# Reshaping a nanobody against DinB

This site on the damage-inducible protein DinB from Acidobacteriota poses a mixed chemical problem. Aromatic and aliphatic side chains from helices, strands and loops lie among histidines, small polar residues and backbone groups. A nanobody must fit this uneven surface while paying for any hydrogen bonds to water that it displaces.

The target sequence, possibly one domain of the protein, is: MRIADTLLPEWDHELAVTRRVVERIPDEKLDWKPHEKSWTLRQLATHLVGIPGWMPMIIEKDRADLAAGDANAISSPAESRAELVRRFGEYAAAARTALAGADNATLLAPWSLRNGATTFFTMPRAGVLRGFIFSHMIHHRAQLAVYLRLLDVPVPSIYGPSADESGS

The starting nanobody is: QVQLQESGGGLVQAGGSLRLSCKASGIIDGIEFMTWYRQAPGKERELVALIMSNGSTKTVDSVKGRFTISRDNVQNTVYLEMNNLKPEDTAVYYCNALMFLLSKQYWGQGTQVTVSS

Folding the sequences together gives this model.
């Protein structure tokens, strides 16, 4: 059994849920933050949406090099909800294609994060996907849901109903 | 927006010790790596040591056994304990914070370490 075949249903579910939360972002509040030590809504949402954008680089290359600018486009601040949704759709689709094509040898092989001559870590791609992509996206999605609540924006159901999503 | 402030540099005789500090402030959530680099005159900036958010550390071979990186999570401060200092350790030491999934790095202003023979 391919590792990718076990991950794809989880990916499809989590991306669909995440898209629904991103679609609720209020454009007029992108510069709002809940605390001086917190990210703005723009910063949090840009980061969240960018997480799937890393997937092709993790799967299809043996490294990312920050000194070479390998991820600069992913982190550029988004200007609107429409841009966030567009980026998320594009990154999610490219990520899914890369994941669907990955065999076990690829996912068990090492992947490295570098900055020029500095190697920050090397670990199997499957571990990078679990910790820095899947779990990380879920973590920041939870933060976004709290931001929406604090902004009086209706929060969609995620792993069950919310106070705002009362359908059966 | 992360601000990094190094301190603890200075002049020390060979064989001596210094402790460098790097205090992180601002929006520090999401920093996965804190790193000490150094740059000697006429040389490129080079890695010295790093500490990950999970507490794991890495030091380069040239300073292994002499330098130790550590972290105080309450004060958001990373330390570089430098022992048995040699003239070749003379450099400006820079603190770096990395949010790798954001592709963002932040640098301190640097602190001078001068080791006299």

All structures and binding changes here are computed predictions, not measurements. Numbering runs sequentially along each chain rather than by an antibody scheme. Every mutation is in the nanobody, and each variant is compared with the parent sequence, the best design so far.

## Phenylalanine in place of Met52, alanine in place of Leu102

Met52 in CDR2 has no consistent partner. Leu102 in CDR3 lies against the target's Trp39 and His47, and its backbone hydrogen-bonds to Ser75.

The modelled interaction gets stronger, and both mutations are carried forward. Phe52 meets target Phe132, while Ala102 keeps only the backbone bond. Binder Phe100 gains target Trp111, and binder Leu101 loses His47. The new aromatic pairing plausibly helps, though either mutation could be responsible.

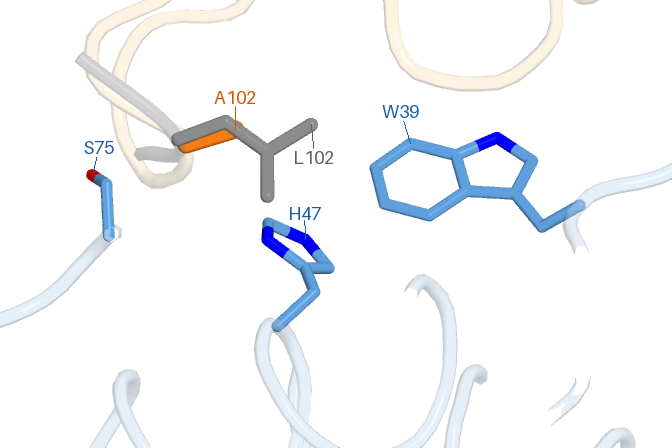
Alanine in place of Leu102, with the old side chain gray, the new one orange, and target Trp39, His47 and Ser75 blue. Dashes in these pictures mark polar contacts in a single prediction; a bond that most other predictions lack is treated as absent in the text.

## Tyrosine in place of Asp29, lysine in place of Leu101

Asp29 in CDR1 only grazes target Trp39. Leu101 in CDR3 nestles among the target's Trp54, Phe132 and His136, with a backbone hydrogen bond to Trp54.

Computed binding goes down sharply, and the parent sequence stays. The variant cannot be placed reliably. Burying lysine's charge among aromatic rings is a likely cost, although Tyr29 may contribute.

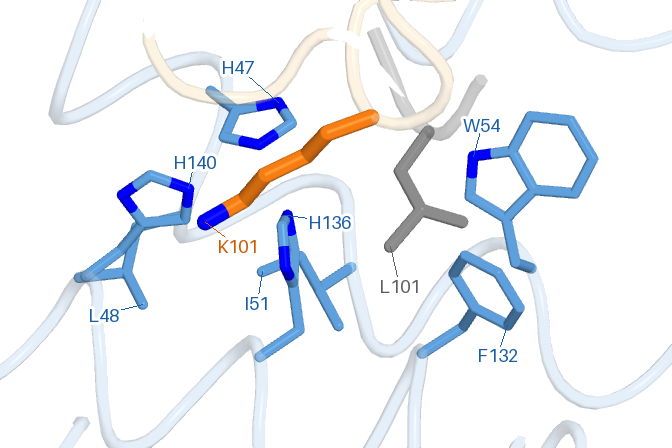
Lysine in place of Leu101, overlaid on the parent's pose near target Trp54, Phe132 and His136.

## Aspartate in place of Phe100, serine in place of Leu101

Phe100 in CDR3 contacts the target's Trp54, Trp111, Leu113, Phe121 and Phe132, sharing Trp54 and Phe132 with its neighbor Leu101.

The pair is predicted to be severely damaging and is dropped. No dependable complex emerges, probably because small polar side chains lose their water without filling this hydrophobic patch.

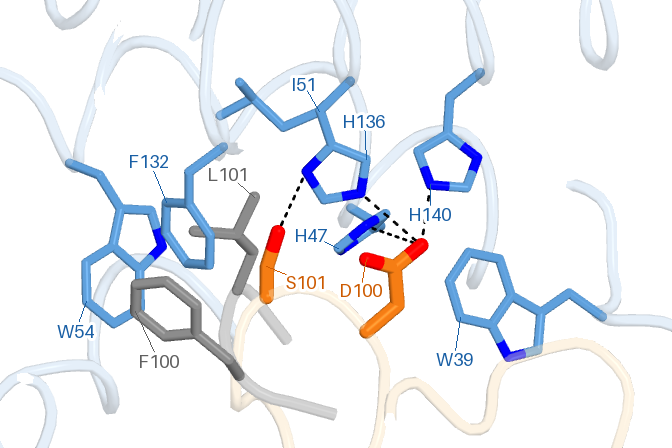
Aspartate in place of Phe100 and serine in place of Leu101, with target Trp54, Phe132 and His136.

## Serine in place of Gly30, glycine in place of Ser103

Gly30 in CDR1 makes no lasting contact, while Ser103 in CDR3 rests on target Ala71.

Computed binding is essentially unchanged, so the parent sequence is retained. Ser30 reaches target Trp39, and Gly103 merely brushes Ala71 and Ser75. A small gain may offset a small loss, or neither contact may matter much.

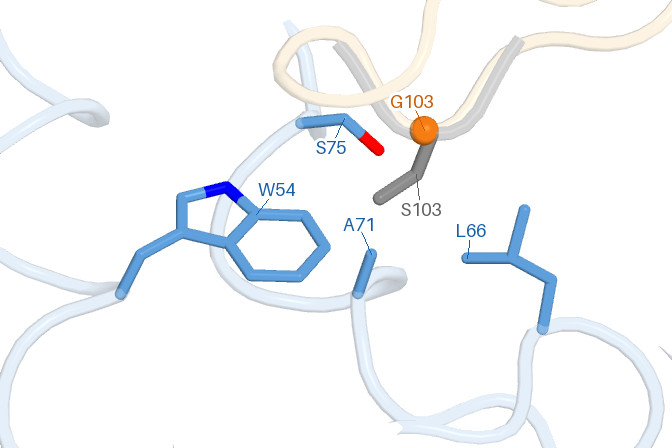
Glycine in place of Ser103, near target Ala71 and Ser75.

## Methionine in place of Phe100, alanine in place of Ser103

Phe100 sits in the target's cluster around Trp54, Trp111 and Phe121, and Ser103 touches target Ala71.

The modelled interaction gets weaker, and the variant is set aside. Both new residues keep the same partners, so the contacts do not explain the loss. A flexible methionine may fit an aromatic cluster less well than a rigid ring does.

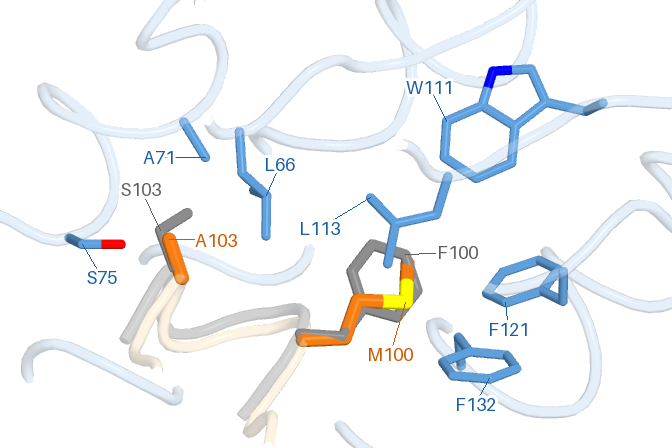
Methionine in place of Phe100 and alanine in place of Ser103, with target Ala71, Trp111, Phe121 and Phe132.

## Glycine in place of Asp29, valine in place of Ala102

Asp29 lies at the fringe of target Trp39, and Ala102 bonds through its backbone to target Ser75.

These mutations are predicted to impair binding greatly, and neither is kept. There is no trustworthy geometry to inspect. The larger leucine was accommodated at 102, so valine's branching near the backbone is a likelier problem than its size; glycine may also loosen CDR1.

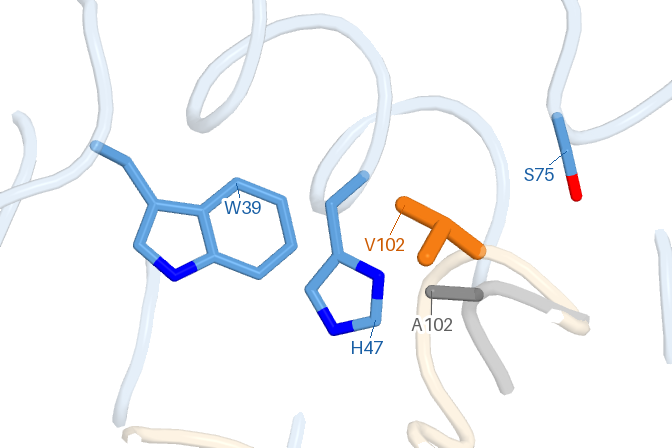
Valine in place of Ala102, superimposed on the parent's pose beside target Trp39, His47 and Ser75.

## Alanine in place of Ser103, phenylalanine in place of Gln105

Ser103 contacts target Ala71, and Gln105, further along CDR3, hydrogen-bonds to target Asn115.

The combination is predicted to boost binding and becomes the parent sequence. Phe105 lies against the target's Leu66, Asn115 and Phe120, while Ala103 shifts to Trp54 and Leu66. Covering this largely nonpolar surface probably outweighs the lost hydrogen bond.

CDR1 also adjusts, which further blurs the credit. Its Glu32 gains a hydrogen bond to target His136, its Phe33 trades target Phe120 for Met123 and Phe132, and its Ile27 leaves target Ser38 and Trp39.

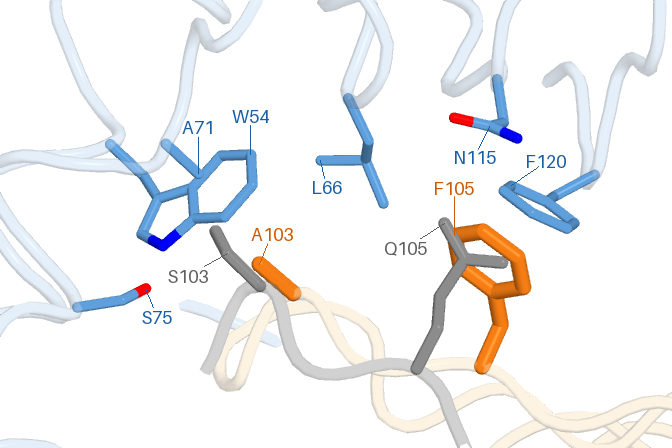
Alanine in place of Ser103 and phenylalanine in place of Gln105, with target Trp54, Leu66, Asn115 and Phe120.

## Isoleucine in place of Phe100, proline in place of Leu101

Alongside their aromatic partners, Phe100 now touches target Val128 and Leu101 touches target Ile51.

Computed binding falls steeply, and the parent sequence stands. No convincing bound arrangement is found. Proline restricts the backbone and could disrupt its hydrogen bond to target Trp54, while isoleucine lacks phenylalanine's flat face.

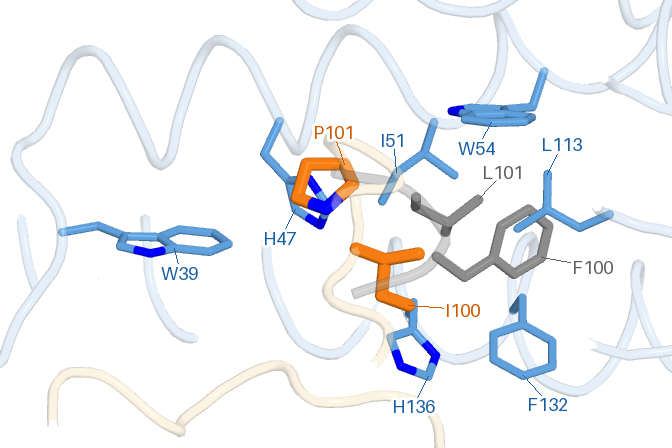
Isoleucine in place of Phe100 and proline in place of Leu101, overlaid on the parent's pose near target Ile51, Trp54 and Phe132.

## Glycine in place of Phe33, asparagine in place of Phe100

Phe33 in CDR1 leans on the target's Phe121, Met123 and Phe132, and binder Phe100 contacts both of those rings too.

The variant is predicted to diminish binding drastically and is discarded. Its position on the target is uncertain. Stripping one side chain and making the other polar presumably leaves the hydrophobic patch poorly covered.

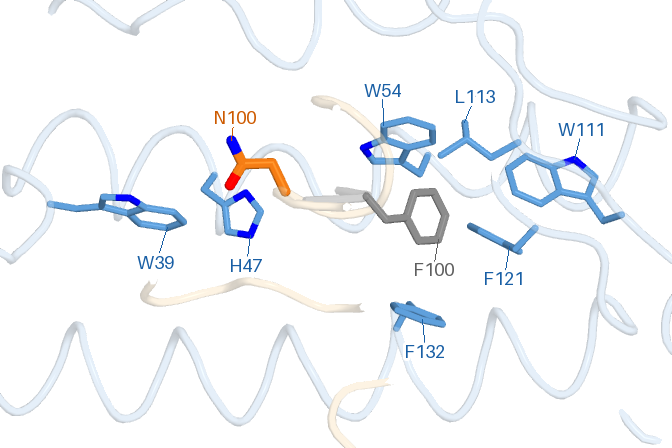
Asparagine in place of Phe100, set on the parent's pose among target Trp54, Trp111, Phe121 and Phe132.

## Isoleucine in place of Phe33, tyrosine in place of Asn54

Phe33 covers target Phe121, Met123 and Phe132, whereas the binder's Asn54 in CDR2 has no regular contact.

This pair is predicted to be advantageous, and both mutations join the parent sequence. Ile33 retains only Phe121, Tyr54 skims Met123 and Phe132, and binder Ala103 loses its packing against target Leu66. These contacts do not account for the gain, but in this setting position 33 need not be aromatic.

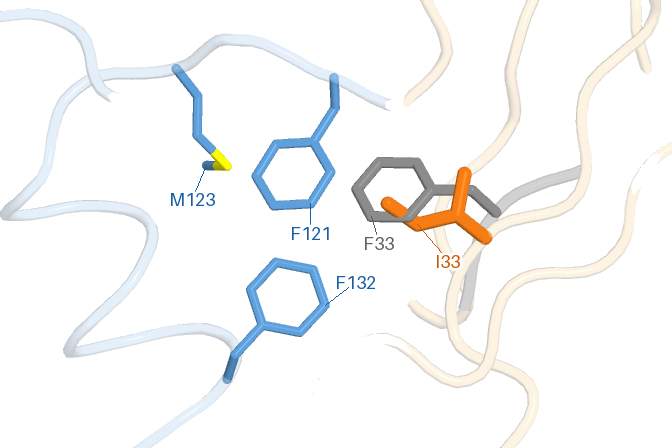
Isoleucine in place of Phe33, with target Phe121, Met123 and Phe132.

## Methionine in place of both Asp29 and Leu101

Asp29 lightly touches target Lys37 and Trp39. Leu101 fits between the target's Ile51, Trp54, Phe132 and His136.

Computed binding goes down, so neither mutation is adopted. Yet Met29 settles on target Ser38 and Trp39, and Met101 keeps leucine's partners and adds Ile133. Binder Asn96 and Ala103 also gain packing, while Glu32 loses target His136. That loss, or the cost of ordering flexible side chains, may outweigh the additions.

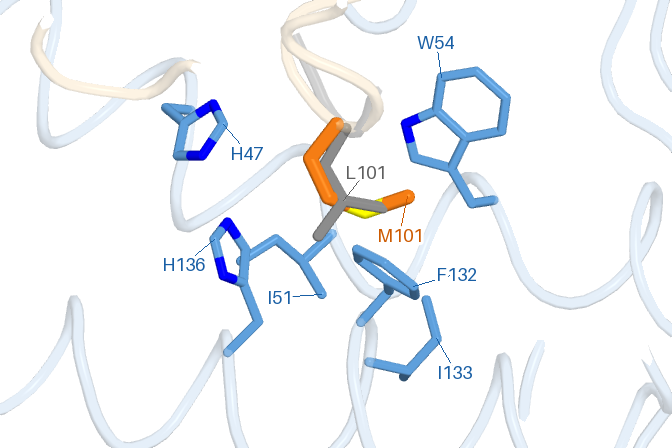
Methionine in place of Leu101, with target Ile51, Trp54, Ile133 and His136.

## Valine in place of Asn96, methionine in place of Leu101

Asn96, at the base of CDR3, just reaches target Phe120, and Leu101 occupies its niche beside target Trp54.

The modelled interaction gets much weaker, and the parent sequence remains. Met101 again adds target Ile133, and Val96 still only grazes Phe120, so contacts leave the deeper drop unexplained. Valine may disturb the loop's base, or Met29 may have softened the previous loss.

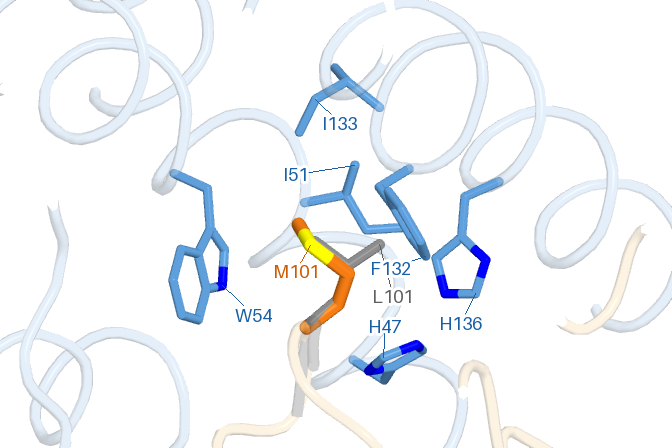
Methionine in place of Leu101, among target Trp54, Phe132 and Ile133.

## Alanine in place of Gly30, histidine in place of Tyr54

Gly30 brushes target Trp39, and the binder's Tyr54 makes glancing contact with target Met123 and Phe132.

The mutations are predicted to be tolerated, with no clear change, and are not carried forward. Ala30 rests on Trp39, while His54 has no steady partner. Both positions appear peripheral, unless their effects cancel.

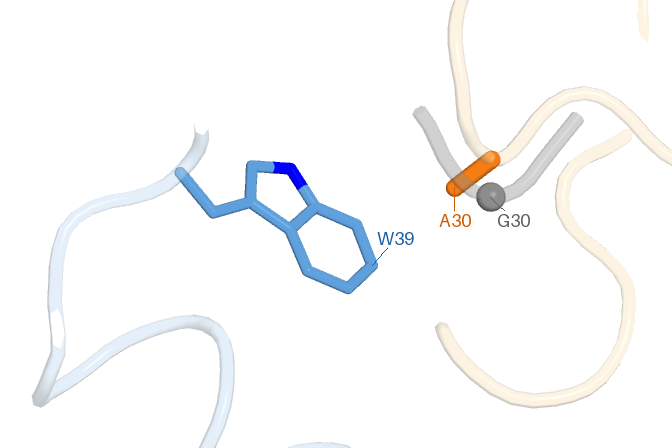
Alanine in place of Gly30, beside target Trp39.

## Tyrosine in place of Asp29, leucine in place of Ala103

Asp29 skirts target Lys37 and Trp39, and Ala103 lies just within reach of target Trp54, Leu66, Ala71 and Ser75.

Predicted binding is heavily impaired, and the variant is dropped. It finds no well-defined placement. Leucine may be too large for the space around 103, although Tyr29 also featured in an earlier steep loss.

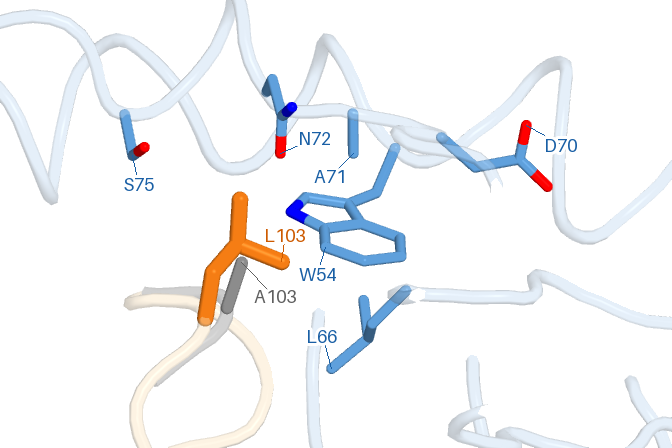
Leucine in place of Ala103, superimposed on the parent's pose near target Trp54, Leu66, Ala71 and Ser75.

## Leucine in place of Glu32, isoleucine in place of Tyr54

Glu32 in CDR1 lies against target Phe132 and His136, while Tyr54 skims target Met123 and Phe132.

Computed binding goes far down, leaving the parent sequence in place. Neither new residue holds a contact. Binder Leu98 loses target Leu113 and Phe121, and framework Tyr37 moves its hydrogen bond from the target's Thr119 backbone to Thr118. Glutamate's polar end may suit the histidine and help position the nanobody.

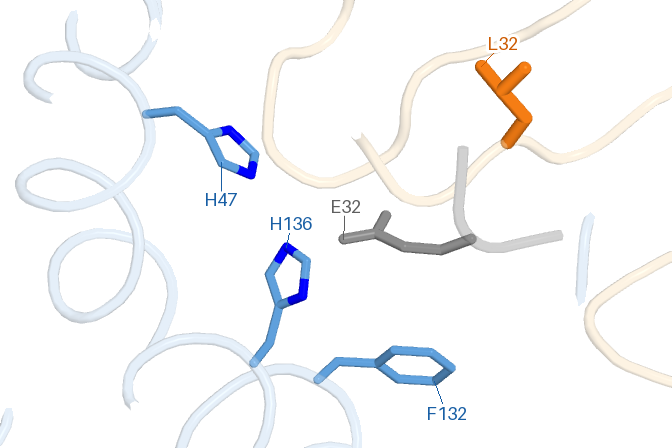
Leucine in place of Glu32, with target His47, Phe132 and His136.

## Leucine in place of Glu32, tyrosine in place of Phe52

Glu32 contacts target Phe132 and His136, and Phe52 sits against target Met123 and Phe132.

The pair is predicted to be strongly damaging and is not kept. Leu32 touches Phe132 but not His136, and Tyr52 exchanges its packing for a hydrogen bond to the target's Phe120 backbone. Binder Ile33 and Leu98 change partners too. Leu32 is the common suspect in this loss and the previous one, though it is never tested alone.

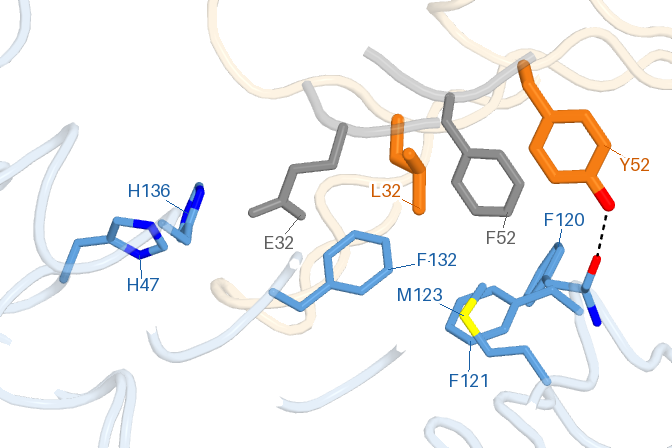
Leucine in place of Glu32 and tyrosine in place of Phe52, with target Phe120, Met123, Phe132 and His136.

## The resulting design and what DinB favors

The best design carries Ile33, Phe52, Tyr54, Ala102, Ala103 and Phe105. Its predicted binding is far stronger than the starting nanobody's, and its interface is modelled with confidence.

Its sequence is: QVQLQESGGGLVQAGGSLRLSCKASGIIDGIEIMTWYRQAPGKERELVALIFSYGSTKTVDSVKGRFTISRDNVQNTVYLEMNNLKPEDTAVYYCNALMFLAAKFYWGQGTQVTVSS

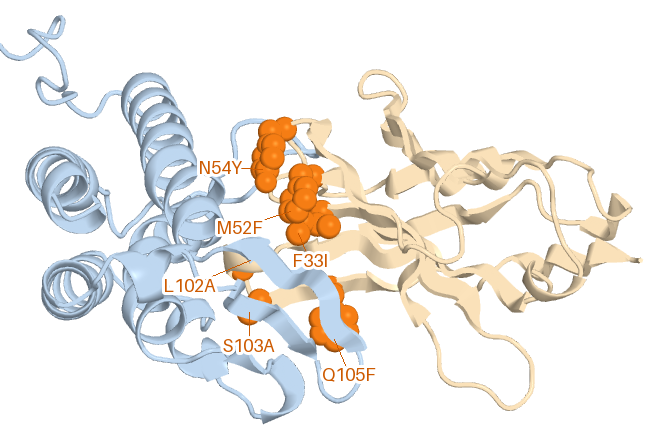
The final complex, with the target pale blue, the binder pale orange, and side chains that differ from the start as orange spheres.

Because the mutations come in pairs, preferences at single positions are inferences. The predictions favor a hydrophobic CDR3: an aromatic ring at 100 against the target's Trp54, Trp111, Phe121 and Phe132, leucine at 101 with its backbone bonded to Trp54, and phenylalanine at 105 over target Leu66 and Phe120. Alanine suits 102 and 103.

Around this core, binder Leu98, Ile33 and Phe52 supply nonpolar packing, and Glu32 is favored beside target His136. Framework Tyr37 and CDR2 Lys58 hydrogen-bond to the target's backbone at Thr119 and Thr122, respectively. Binder positions 30 and 54 allow some variation.

The predictions argue against charged or polar residues at 100 and 101, and even methionine there appears only in weaker variants. They also caution against isoleucine at 100, proline at 101, valine at 96 or 102, leucine at 32 or 103, and replacing Asp29. On this surface, they appear to reward side-chain shape more than additional contacts.